# Reading the surface of CyaY, one nanobody mutation at a time

At the heart of this site is an isoleucine in a loop, a greasy patch on an otherwise largely polar surface. It belongs to the iron donor protein CyaY from Buchnera aphidicola, and the binder is a nanobody, which reaches its target with three loops, CDR1, CDR2 and CDR3.

The target's sequence: MQMDNNQYHQLVDHVMLQIQNYLDFYINSHEIDCEIKYNMLIIEFKNKNQIIINKQEFLQEIWMATKDTGYHFQYKNQNWICKRTDINFWTIISQCCFLECNVPFYFNQKK

The starting nanobody: QVQLQESGGGLVQPGGSLRLSCTASESILRFLYIGWYRQISGKERELVARIIPRDDSIDYSDSVKGRFTITRDNTKNTVYLQMNSLKRGDTAVYYCNALRLGRGGDRDIWGQGTQVTVSS

Folding the sequences together gives this model.
């Protein structure tokens, strides 16, 4: 289903706020910085590796970049789903963070 | 290098059962998914079953639902495929497969394969 631009931004802003709130509200000895700038969210780990999450308005996608690869997510059935793997956004970002920090992340427990 | 070692293949009669094992050289919690593909002679590899270790969600191909069960033992770095009610059409080489994210891109890791033959 095609979203209008306002709906798209509301959905993605909610995702970015969830990430920021999780990282801000939990005491975290891993020294992770999180910053939302304009249309992207940047997570920086202690080792200076980054995960960058961008809005892609024209495609109505979320794009996530690590130092090694990128992931493209489309909105399907109230979930953001990776186009390549069919695995949801929260599972992939949590795994990426786990691989950087060697501790589990639980951004969204239900999905 | 991360390695996957399969075992448990063999010859079985129709209606019989086999249990495949796949042991990883590291914790399976480091994989985005781990599971089984098969290659029926003359066809492309196809998904049989996979588990996402973080949340235990499981995907089965329609052709095996209700007959095959994937399980895991994190302490042994092992996943199992219990194959019941085997049919001649299940004859294939079964490959353990895992996807590890990171380090120069995502890496598909494959075992050597184990032959399952269903024949009377």
């Amino acid at each position: 289903m095609q979203m209008d631009n306002n709906q798209y931004h509301q959905l993605v802003d909610h995702v970015m706020l969830q990430i920021q709130n999780y990282l801000d509200f939990y005491i975290n000895s891993h020294e992770i910085d999180c910053e939302i700038k304009y249309n992207m969210l940047i997570i920086e780990f202690k080792n200076k590796n980054q995960i960058i999450i961008n809005k892609q308005e024209f495609l109505q996608e979320i794009w996530m970049a690590t130092k090694d690869t990128g992931y493209h997510f489309q909105y399907k059935n109230q979930n953001w789903i990776c186009k390549r793997t069919d695995i949801n956004f929260w599972t992939i970002i949590s795994q990426c963070c786990f691989l950087e920090c060697n501790v589990p992340f639980y951004f969204n427990q239900k999905k | 290098q991360v390695q996957l070692q399969e075992s448990g293949g063999g010859l079985v009669q129709p209606g019989g059962s086999l249990r495949l094992s796949c042991t990883a050289s590291e914790s399976i919690l480091r994989f985005l998914y781990i599971g089984w593909y098969r290659q029926i002679s003359g066809k492309e590899r196809e998904l049989v079953a996979r588990i996402i270790p973080r949340d235990d969600s499981i995907d089965y191909s329609d052709s095996v639902k209700g007959r095959f069960t994937i399980t895991r033992d994190n302490t042994k770095n092992t996943v199992y495929l219990q194959m019941n009610s085997l049919k001649r059409g299940d004859t294939a080489v079964y490959y353990c497969n895992a996807l590890r994210l990171g380090r120069g891109g995502d890496r598909d890791i494959w075992g050597q394969g184990t032959q399952v033959t269903v024949s009377s």

Residues are counted sequentially along each chain, not by an antibody scheme. The isoleucine is target Ile87, and in the starting model binder residues Leu32, Tyr33, Arg50 and Ile52 all pack against it. Around it lie a helix carrying Gln95 and Leu99, and strand and loop residues such as Tyr71, Asp68 and Arg84.

The structures are modelled, and whether each mutation strengthens, weakens or preserves binding was also computed, not measured. Each trial is compared with the reference, the best design so far, which at first is the starting nanobody.

## The tip of CDR3

How does glycine 104 to serine change affinity for the target?

Result: Probably leaves it unchanged, so the reference stays. Gly104 sits in CDR3 and makes only slight contact with the target's Asp68. Ser104 does the same. A small polar side chain seems to be tolerated beside this acidic residue, without adding a clear new contact.

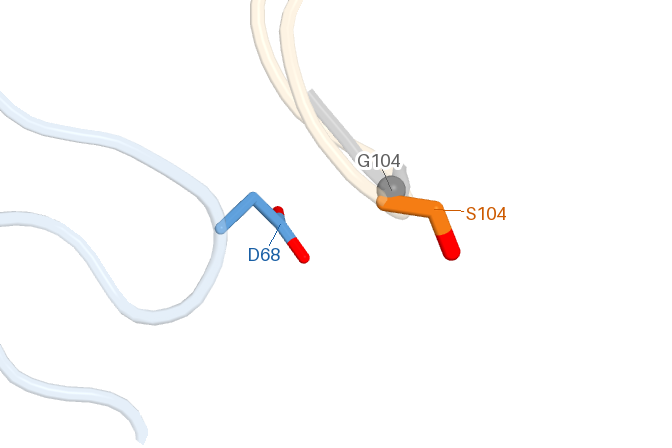
Glycine 104 to serine near target Asp68, with the old side chain in gray, the new one in orange and the target in blue. Each close-up shows one of several predicted models, with close polar atoms joined by dashes; the discussion ignores those that don't recur across predictions.

## CDR1, between the helix and Ile87

Evaluate the effect of phenylalanine 31 to serine on the affinity of the binder for the target.

Result: Predicted affinity decreases, and the reference stays. Phe31, in CDR1, lightly touches target Gln95. The serine variant has no reliably modelled contacts to compare. A likely reason is that serine gives up a large nonpolar surface for a small polar one.

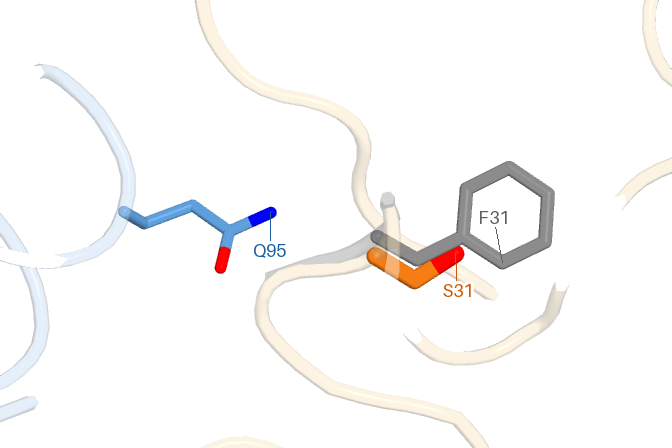
Phenylalanine 31 to serine, shown with target Gln95.

Would you expect leucine 32 to methionine to loosen this binder's hold on the target?

Result: Yes, the modelled hold loosens, and the mutation is dropped. Leu32 packs on Ile87, Ile92 and Gln95 of the target, while the position of Met32 cannot be read with confidence. Methionine is also nonpolar, so the loss may reflect its different shape and greater flexibility.

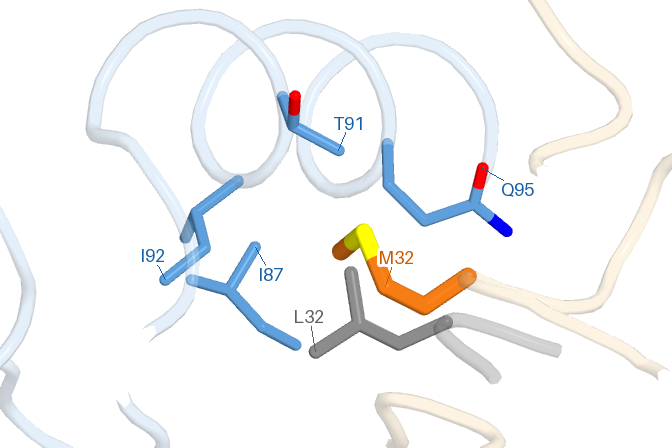
Leucine 32 to methionine, shown with target Ile87, Thr91, Ile92 and Gln95.

We are trying to decide which designs to keep, so may I ask whether the leucine 32 to threonine variant should bind the target worse than the reference?

Result: Yes, it is expected to bind worse, and the reference stays. The starting point is the same leucine, packed against the same two isoleucines and Gln95. Threonine is smaller and more polar, so it probably fills this nonpolar spot less well, though its contacts are not confidently modelled either.

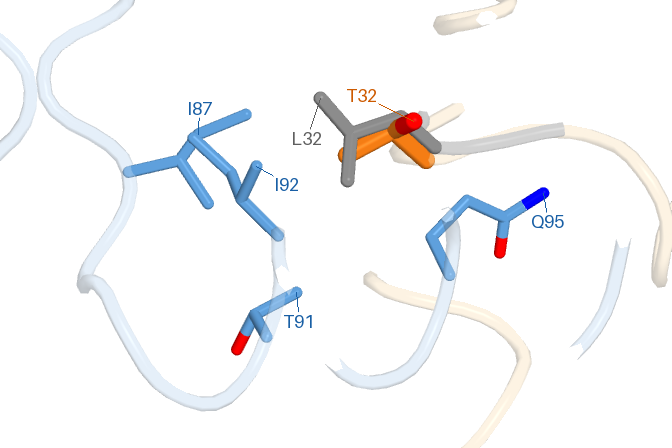
Leucine 32 to threonine, shown with target Ile87, Thr91, Ile92 and Gln95.

Indicate whether arginine 30 to threonine together with glycine 105 to lysine raises, lowers, or preserves binding to the target.

Result: The pair lowers predicted binding and is not kept. Arg30, in CDR1, bonds to Gln95 through its backbone, packs on Leu99 and hydrogen-bonds to Asn102. Gly105, in CDR3, lightly touches Asp68 and Thr69. Threonine is too short to replace arginine's reach, which may matter, but neither new residue is reliably placed and the two effects cannot be separated.

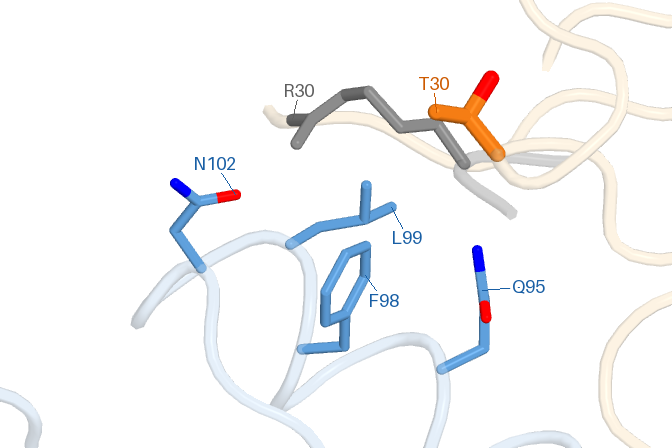
Arginine 30 to threonine, shown with target Gln95, Phe98, Leu99 and Asn102.

True or false: the variant with tyrosine 33 to isoleucine and glycine 105 to histidine binds the target less tightly than the reference does.

Result: True, it is predicted to bind less tightly, so the reference stays. Tyr33 packs on target Ile87, and Gly105 again has only light contact with Asp68 and Thr69. Isoleucine keeps the nonpolar character but loses the aromatic ring, a possible cause. The histidine could contribute too, and the model shows no dependable contacts for either.

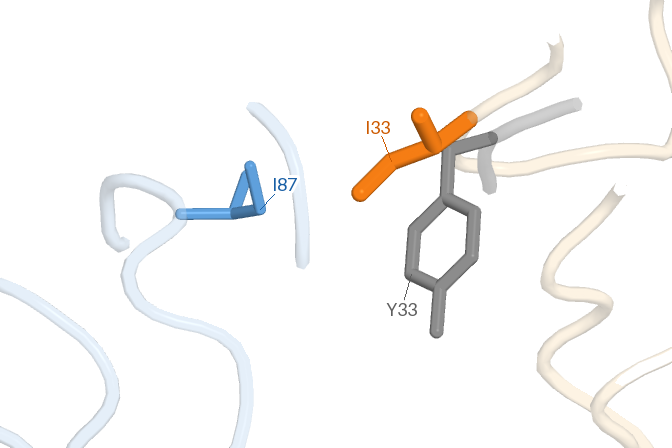
Tyrosine 33 to isoleucine, shown with target Ile87.

How does leucine 29 to arginine, combined with arginine 103 to tyrosine, change affinity for the target?

Result: Probably raises it, and the double variant becomes the reference. At the CDR1 position, the backbone bond to Gln95 survives, and Arg29 also packs on Phe98, which Leu29 did not. In CDR3, Tyr103 touches Asp68 as slightly as Arg103 did. Arginine's longer side chain may explain the new packing, but the pair was tried together, so neither mutation can claim the gain.

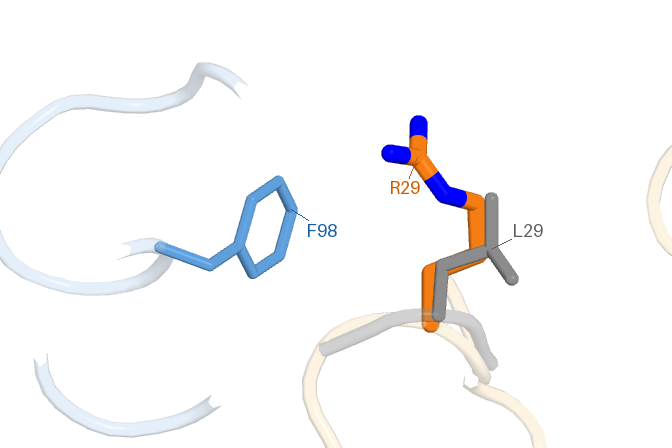
Leucine 29 to arginine, shown with target Phe98.

## CDR3, from Leu101 to Ser104

Evaluate the effect of tyrosine 103 to serine on the affinity of the binder for the target.

Result: No discernible effect on predicted affinity, and Tyr103 stays in the reference. Tyr103 has only a slight contact with Asp68 at this stage. Ser103 instead makes a hydrogen bond to Asp68 through its own backbone. That bond may offset the loss of the larger aromatic side chain.

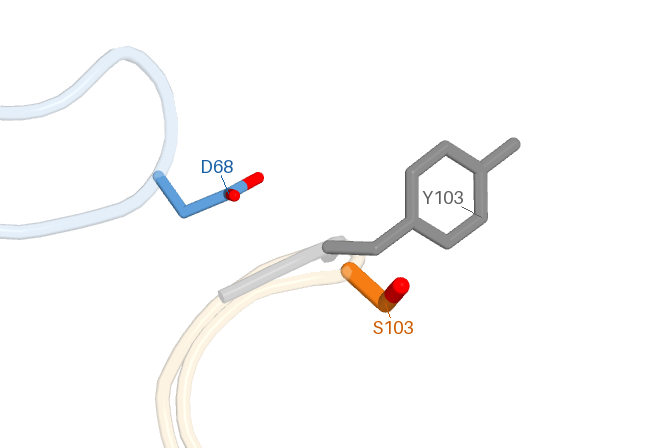
Tyrosine 103 to serine, shown with target Asp68.

Would you expect glycine 102 to isoleucine to loosen this binder's hold on the target?

Result: Yes, and by a large margin in the prediction, so the reference stays. Gly102 lightly touches Asp68, whereas Ile102 has no trustworthy placement. Isoleucine brings bulk and a nonpolar surface to a spot that held no side chain, beside a charged residue, which probably suits it poorly.

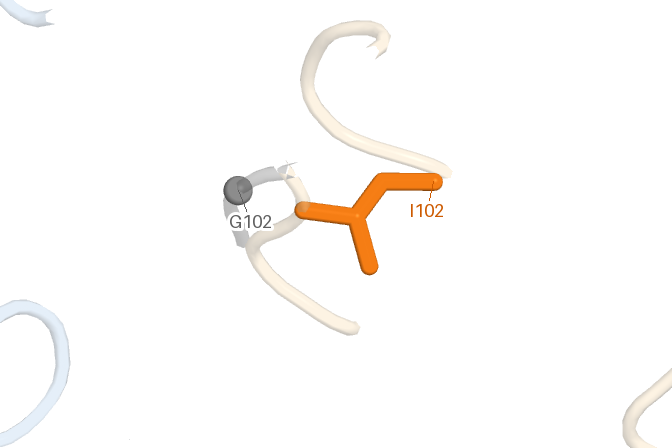
Glycine 102 to isoleucine, with no target residue close enough to be drawn.

We are trying to decide which designs to keep, so should the leucine 101 to lysine variant bind the target worse than the reference?

Result: Yes, it is expected to bind far worse, and it is set aside. Leu101 packs on target Tyr71 and Gln95, and those contacts cannot be confirmed for Lys101. A positive charge is probably a poor replacement for a nonpolar side chain that is packed against the target.

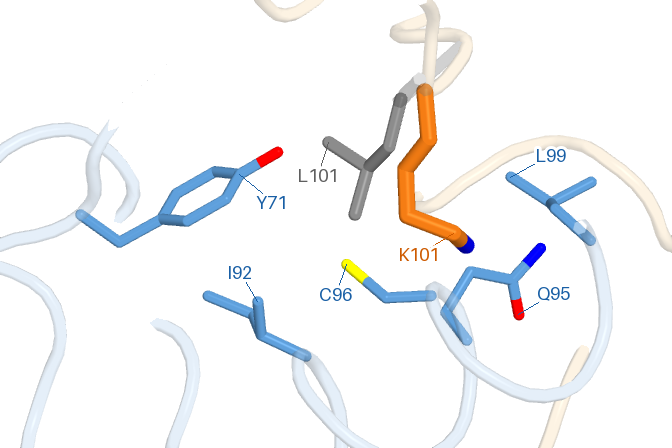
Leucine 101 to lysine, laid onto the earlier design's pose, with target Tyr71, Ile92, Gln95, Cys96 and Leu99.

Indicate whether leucine 101 to valine raises, lowers, or preserves binding to the target.

Result: It raises predicted binding, and Val101 enters the reference. Valine still packs on Tyr71 and Gln95 and adds Cys96. Elsewhere, Leu32 now packs on Thr91 and Tyr103 on Asn49. Valine stays nonpolar but is smaller, which may let the surrounding residues settle closer.

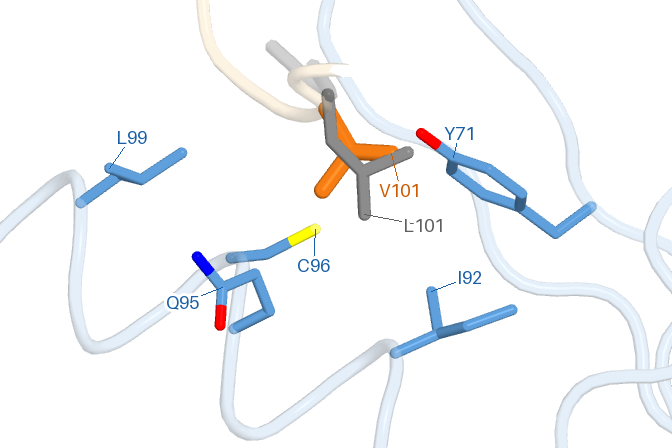
Leucine 101 to valine, shown with target Tyr71, Ile92, Gln95, Cys96 and Leu99.

True or false: the glycine 104 to serine variant, now made in the updated reference, binds the target less tightly than that reference does.

Result: False; it is predicted to bind more tightly, and Ser104 is carried forward. Gly104 brushes only Asp68, while Ser104 brushes Lys67 as well. A small polar group plausibly suits these two charged neighbors. The same mutation made no clear difference in the starting design, so its value seems to depend on the residues around it.

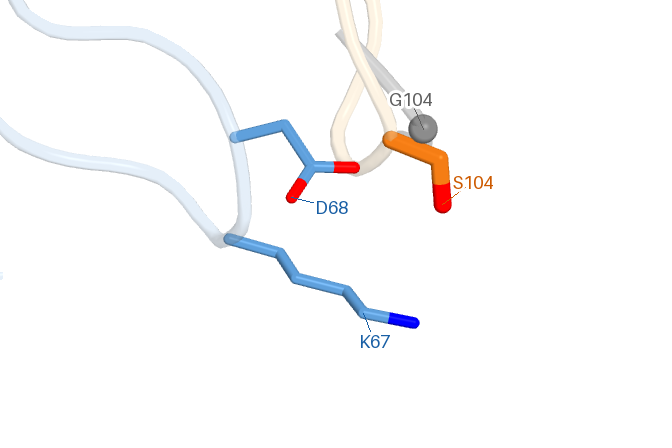
Glycine 104 to serine in the updated reference, shown with target Lys67 and Asp68.

## CDR1 and CDR2, around Thr91 and Ile87

How does phenylalanine 31 to leucine change affinity for the target?

Result: Probably raises it, and Leu31 joins the reference. Both side chains touch Gln95 only lightly, and Arg54 in CDR2 even loses a hydrogen bond to Ser94. The contacts therefore don't account for the gain. Leucine does keep the position nonpolar, unlike the serine tried earlier.

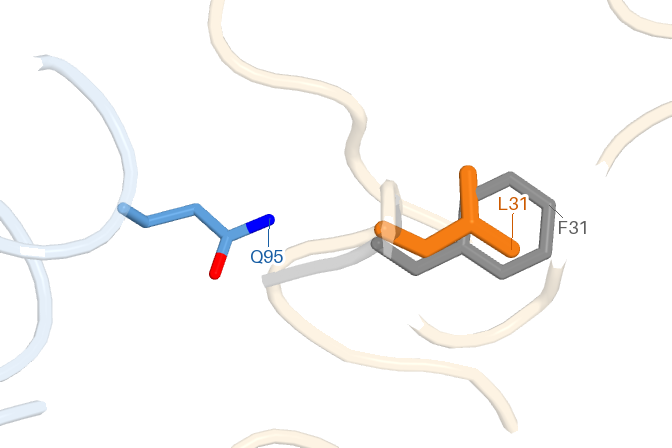
Phenylalanine 31 to leucine, shown with target Gln95.

Evaluate the effect of aspartate 55 to leucine on the affinity of the binder for the target.

Result: Predicted affinity decreases sharply, and the reference stays. Asp55, in CDR2, makes only a slight contact with Thr91, and Leu55 has no clear modelled position. So small a contact does not explain so large a loss. Swapping a charged side chain for a nonpolar one may matter in ways the contacts do not show.

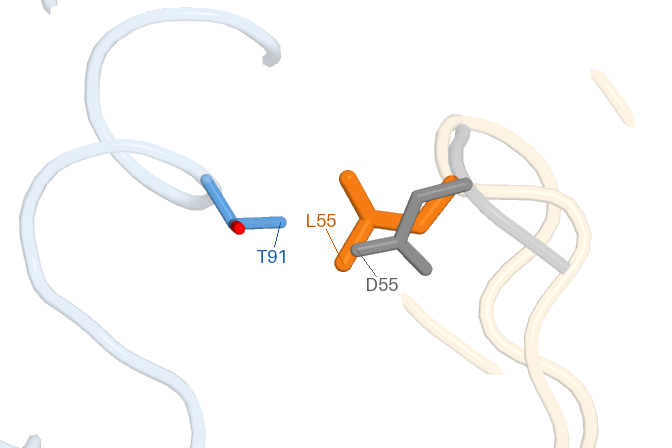
Aspartate 55 to leucine, shown with target Thr91.

Would you expect tyrosine 33 to alanine to loosen this binder's hold on the target?

Result: Yes, the predicted hold loosens greatly, and Tyr33 is retained. In the reference it packs on Thr85 and Ile87; Ala33 only grazes Ile87. Tyr103 also loses its contacts with Asn49 and Gln50, although Val101 gains packing on Leu99. The likely cause is the loss of a large aromatic surface.

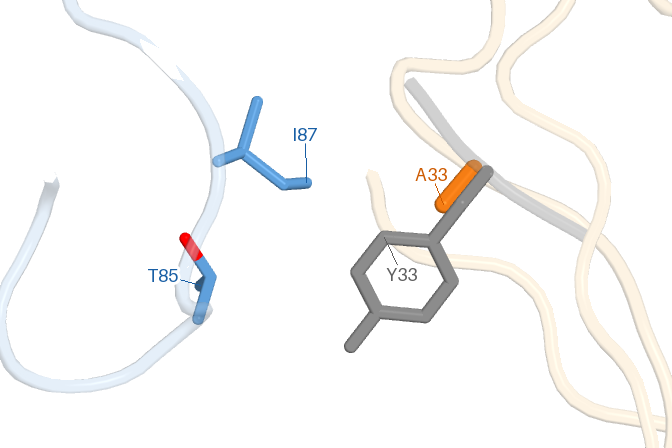
Tyrosine 33 to alanine, shown with target Thr85 and Ile87.

We are trying to decide which designs to keep, so should the arginine 54 to lysine variant bind the target worse than the reference?

Result: No, about the same as the reference by prediction, so Arg54 stays. Arg54 packs on Thr91 and Ser94, and its side chain hydrogen-bonds to the backbone of Phe105. Lys54 loses the packing but keeps the bond, which may be why this other long, positively charged side chain is tolerated.

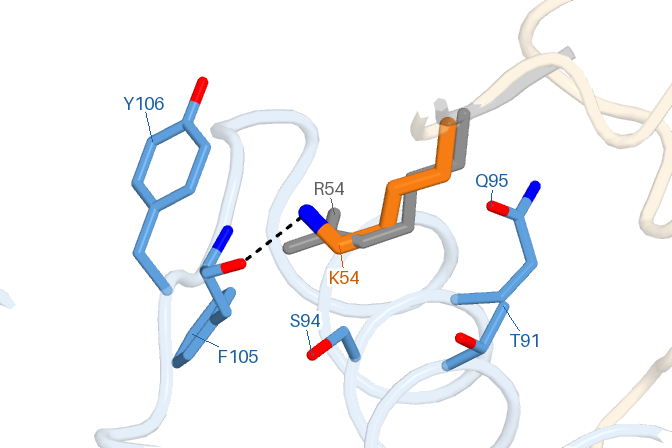
Arginine 54 to lysine, shown with target Thr91, Ser94, Gln95, Phe105 and Tyr106.

## CDR3 beside Lys67 and Asp68

Indicate whether serine 104 to glutamate raises, lowers, or preserves binding to the target.

Result: It lowers predicted binding, and Ser104 remains. Ser104 lightly touches Lys67 and Asp68; Glu104 keeps only the touch on Asp68. Tyr103 loses hydrogen bonds to Gln50 and Thr66, while Val101 gains packing on Tyr71. Two negative charges side by side, Glu104 and Asp68, probably repel.

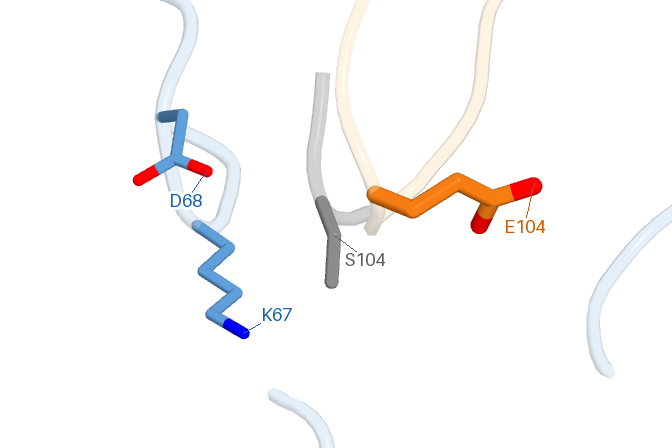
Serine 104 to glutamate, shown with target Lys67 and Asp68.

The best design is therefore the reference after phenylalanine 31 to leucine. It carries Arg29, Leu31, Val101, Tyr103 and Ser104, and is predicted to bind far better than the start.

The final nanobody: QVQLQESGGGLVQPGGSLRLSCTASESIRRLLYIGWYRQISGKERELVARIIPRDDSIDYSDSVKGRFTITRDNTKNTVYLQMNSLKRGDTAVYYCNALRVGYSGDRDIWGQGTQVTVSS

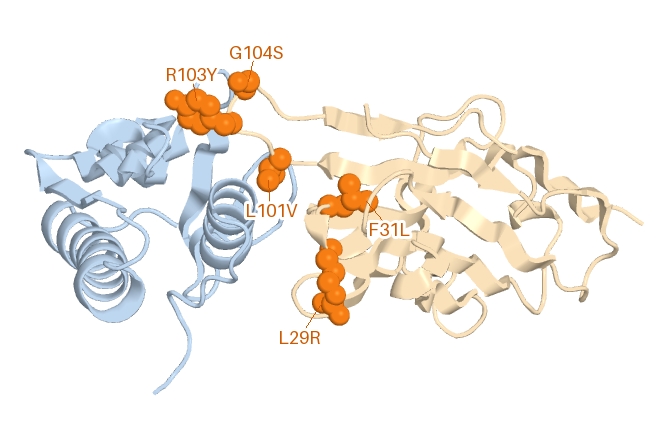
The whole final complex, with the target in pale blue, the binder in pale orange and the side chains that differ from the start as orange spheres.

## What this target wants from a binder

The predictions favor a nonpolar center with polar and charged contacts around it. Against Ile87, they favor leucine at 32, where methionine and threonine both do worse, and tyrosine at 33, where alanine does far worse. Arg50 and Ile52 also pack there but were never varied. Position 31 favors leucine over phenylalanine, and serine is best avoided.

Along the helix, position 101 wants a compact nonpolar side chain: valine improves on leucine, and lysine is to be avoided. Arg29 and Arg30 look useful for reaching Phe98, Leu99 and Asn102, but both were tested only alongside another mutation. Position 54 accepts either arginine or lysine. Aspartate is worth keeping at 55, for reasons the contacts leave open.

Near Asp68, the predictions favor glycine at 102 and serine at 104, and count against bulky isoleucine at the first and negative glutamate at the second. Tyr103 makes many contacts in the final model, yet serine did equally well there in an earlier reference. Gly105 was changed only in losing pairs, so its role is unsettled. Asp106, never varied, pairs with the opposite charge of Arg84 and is a sensible residue to keep.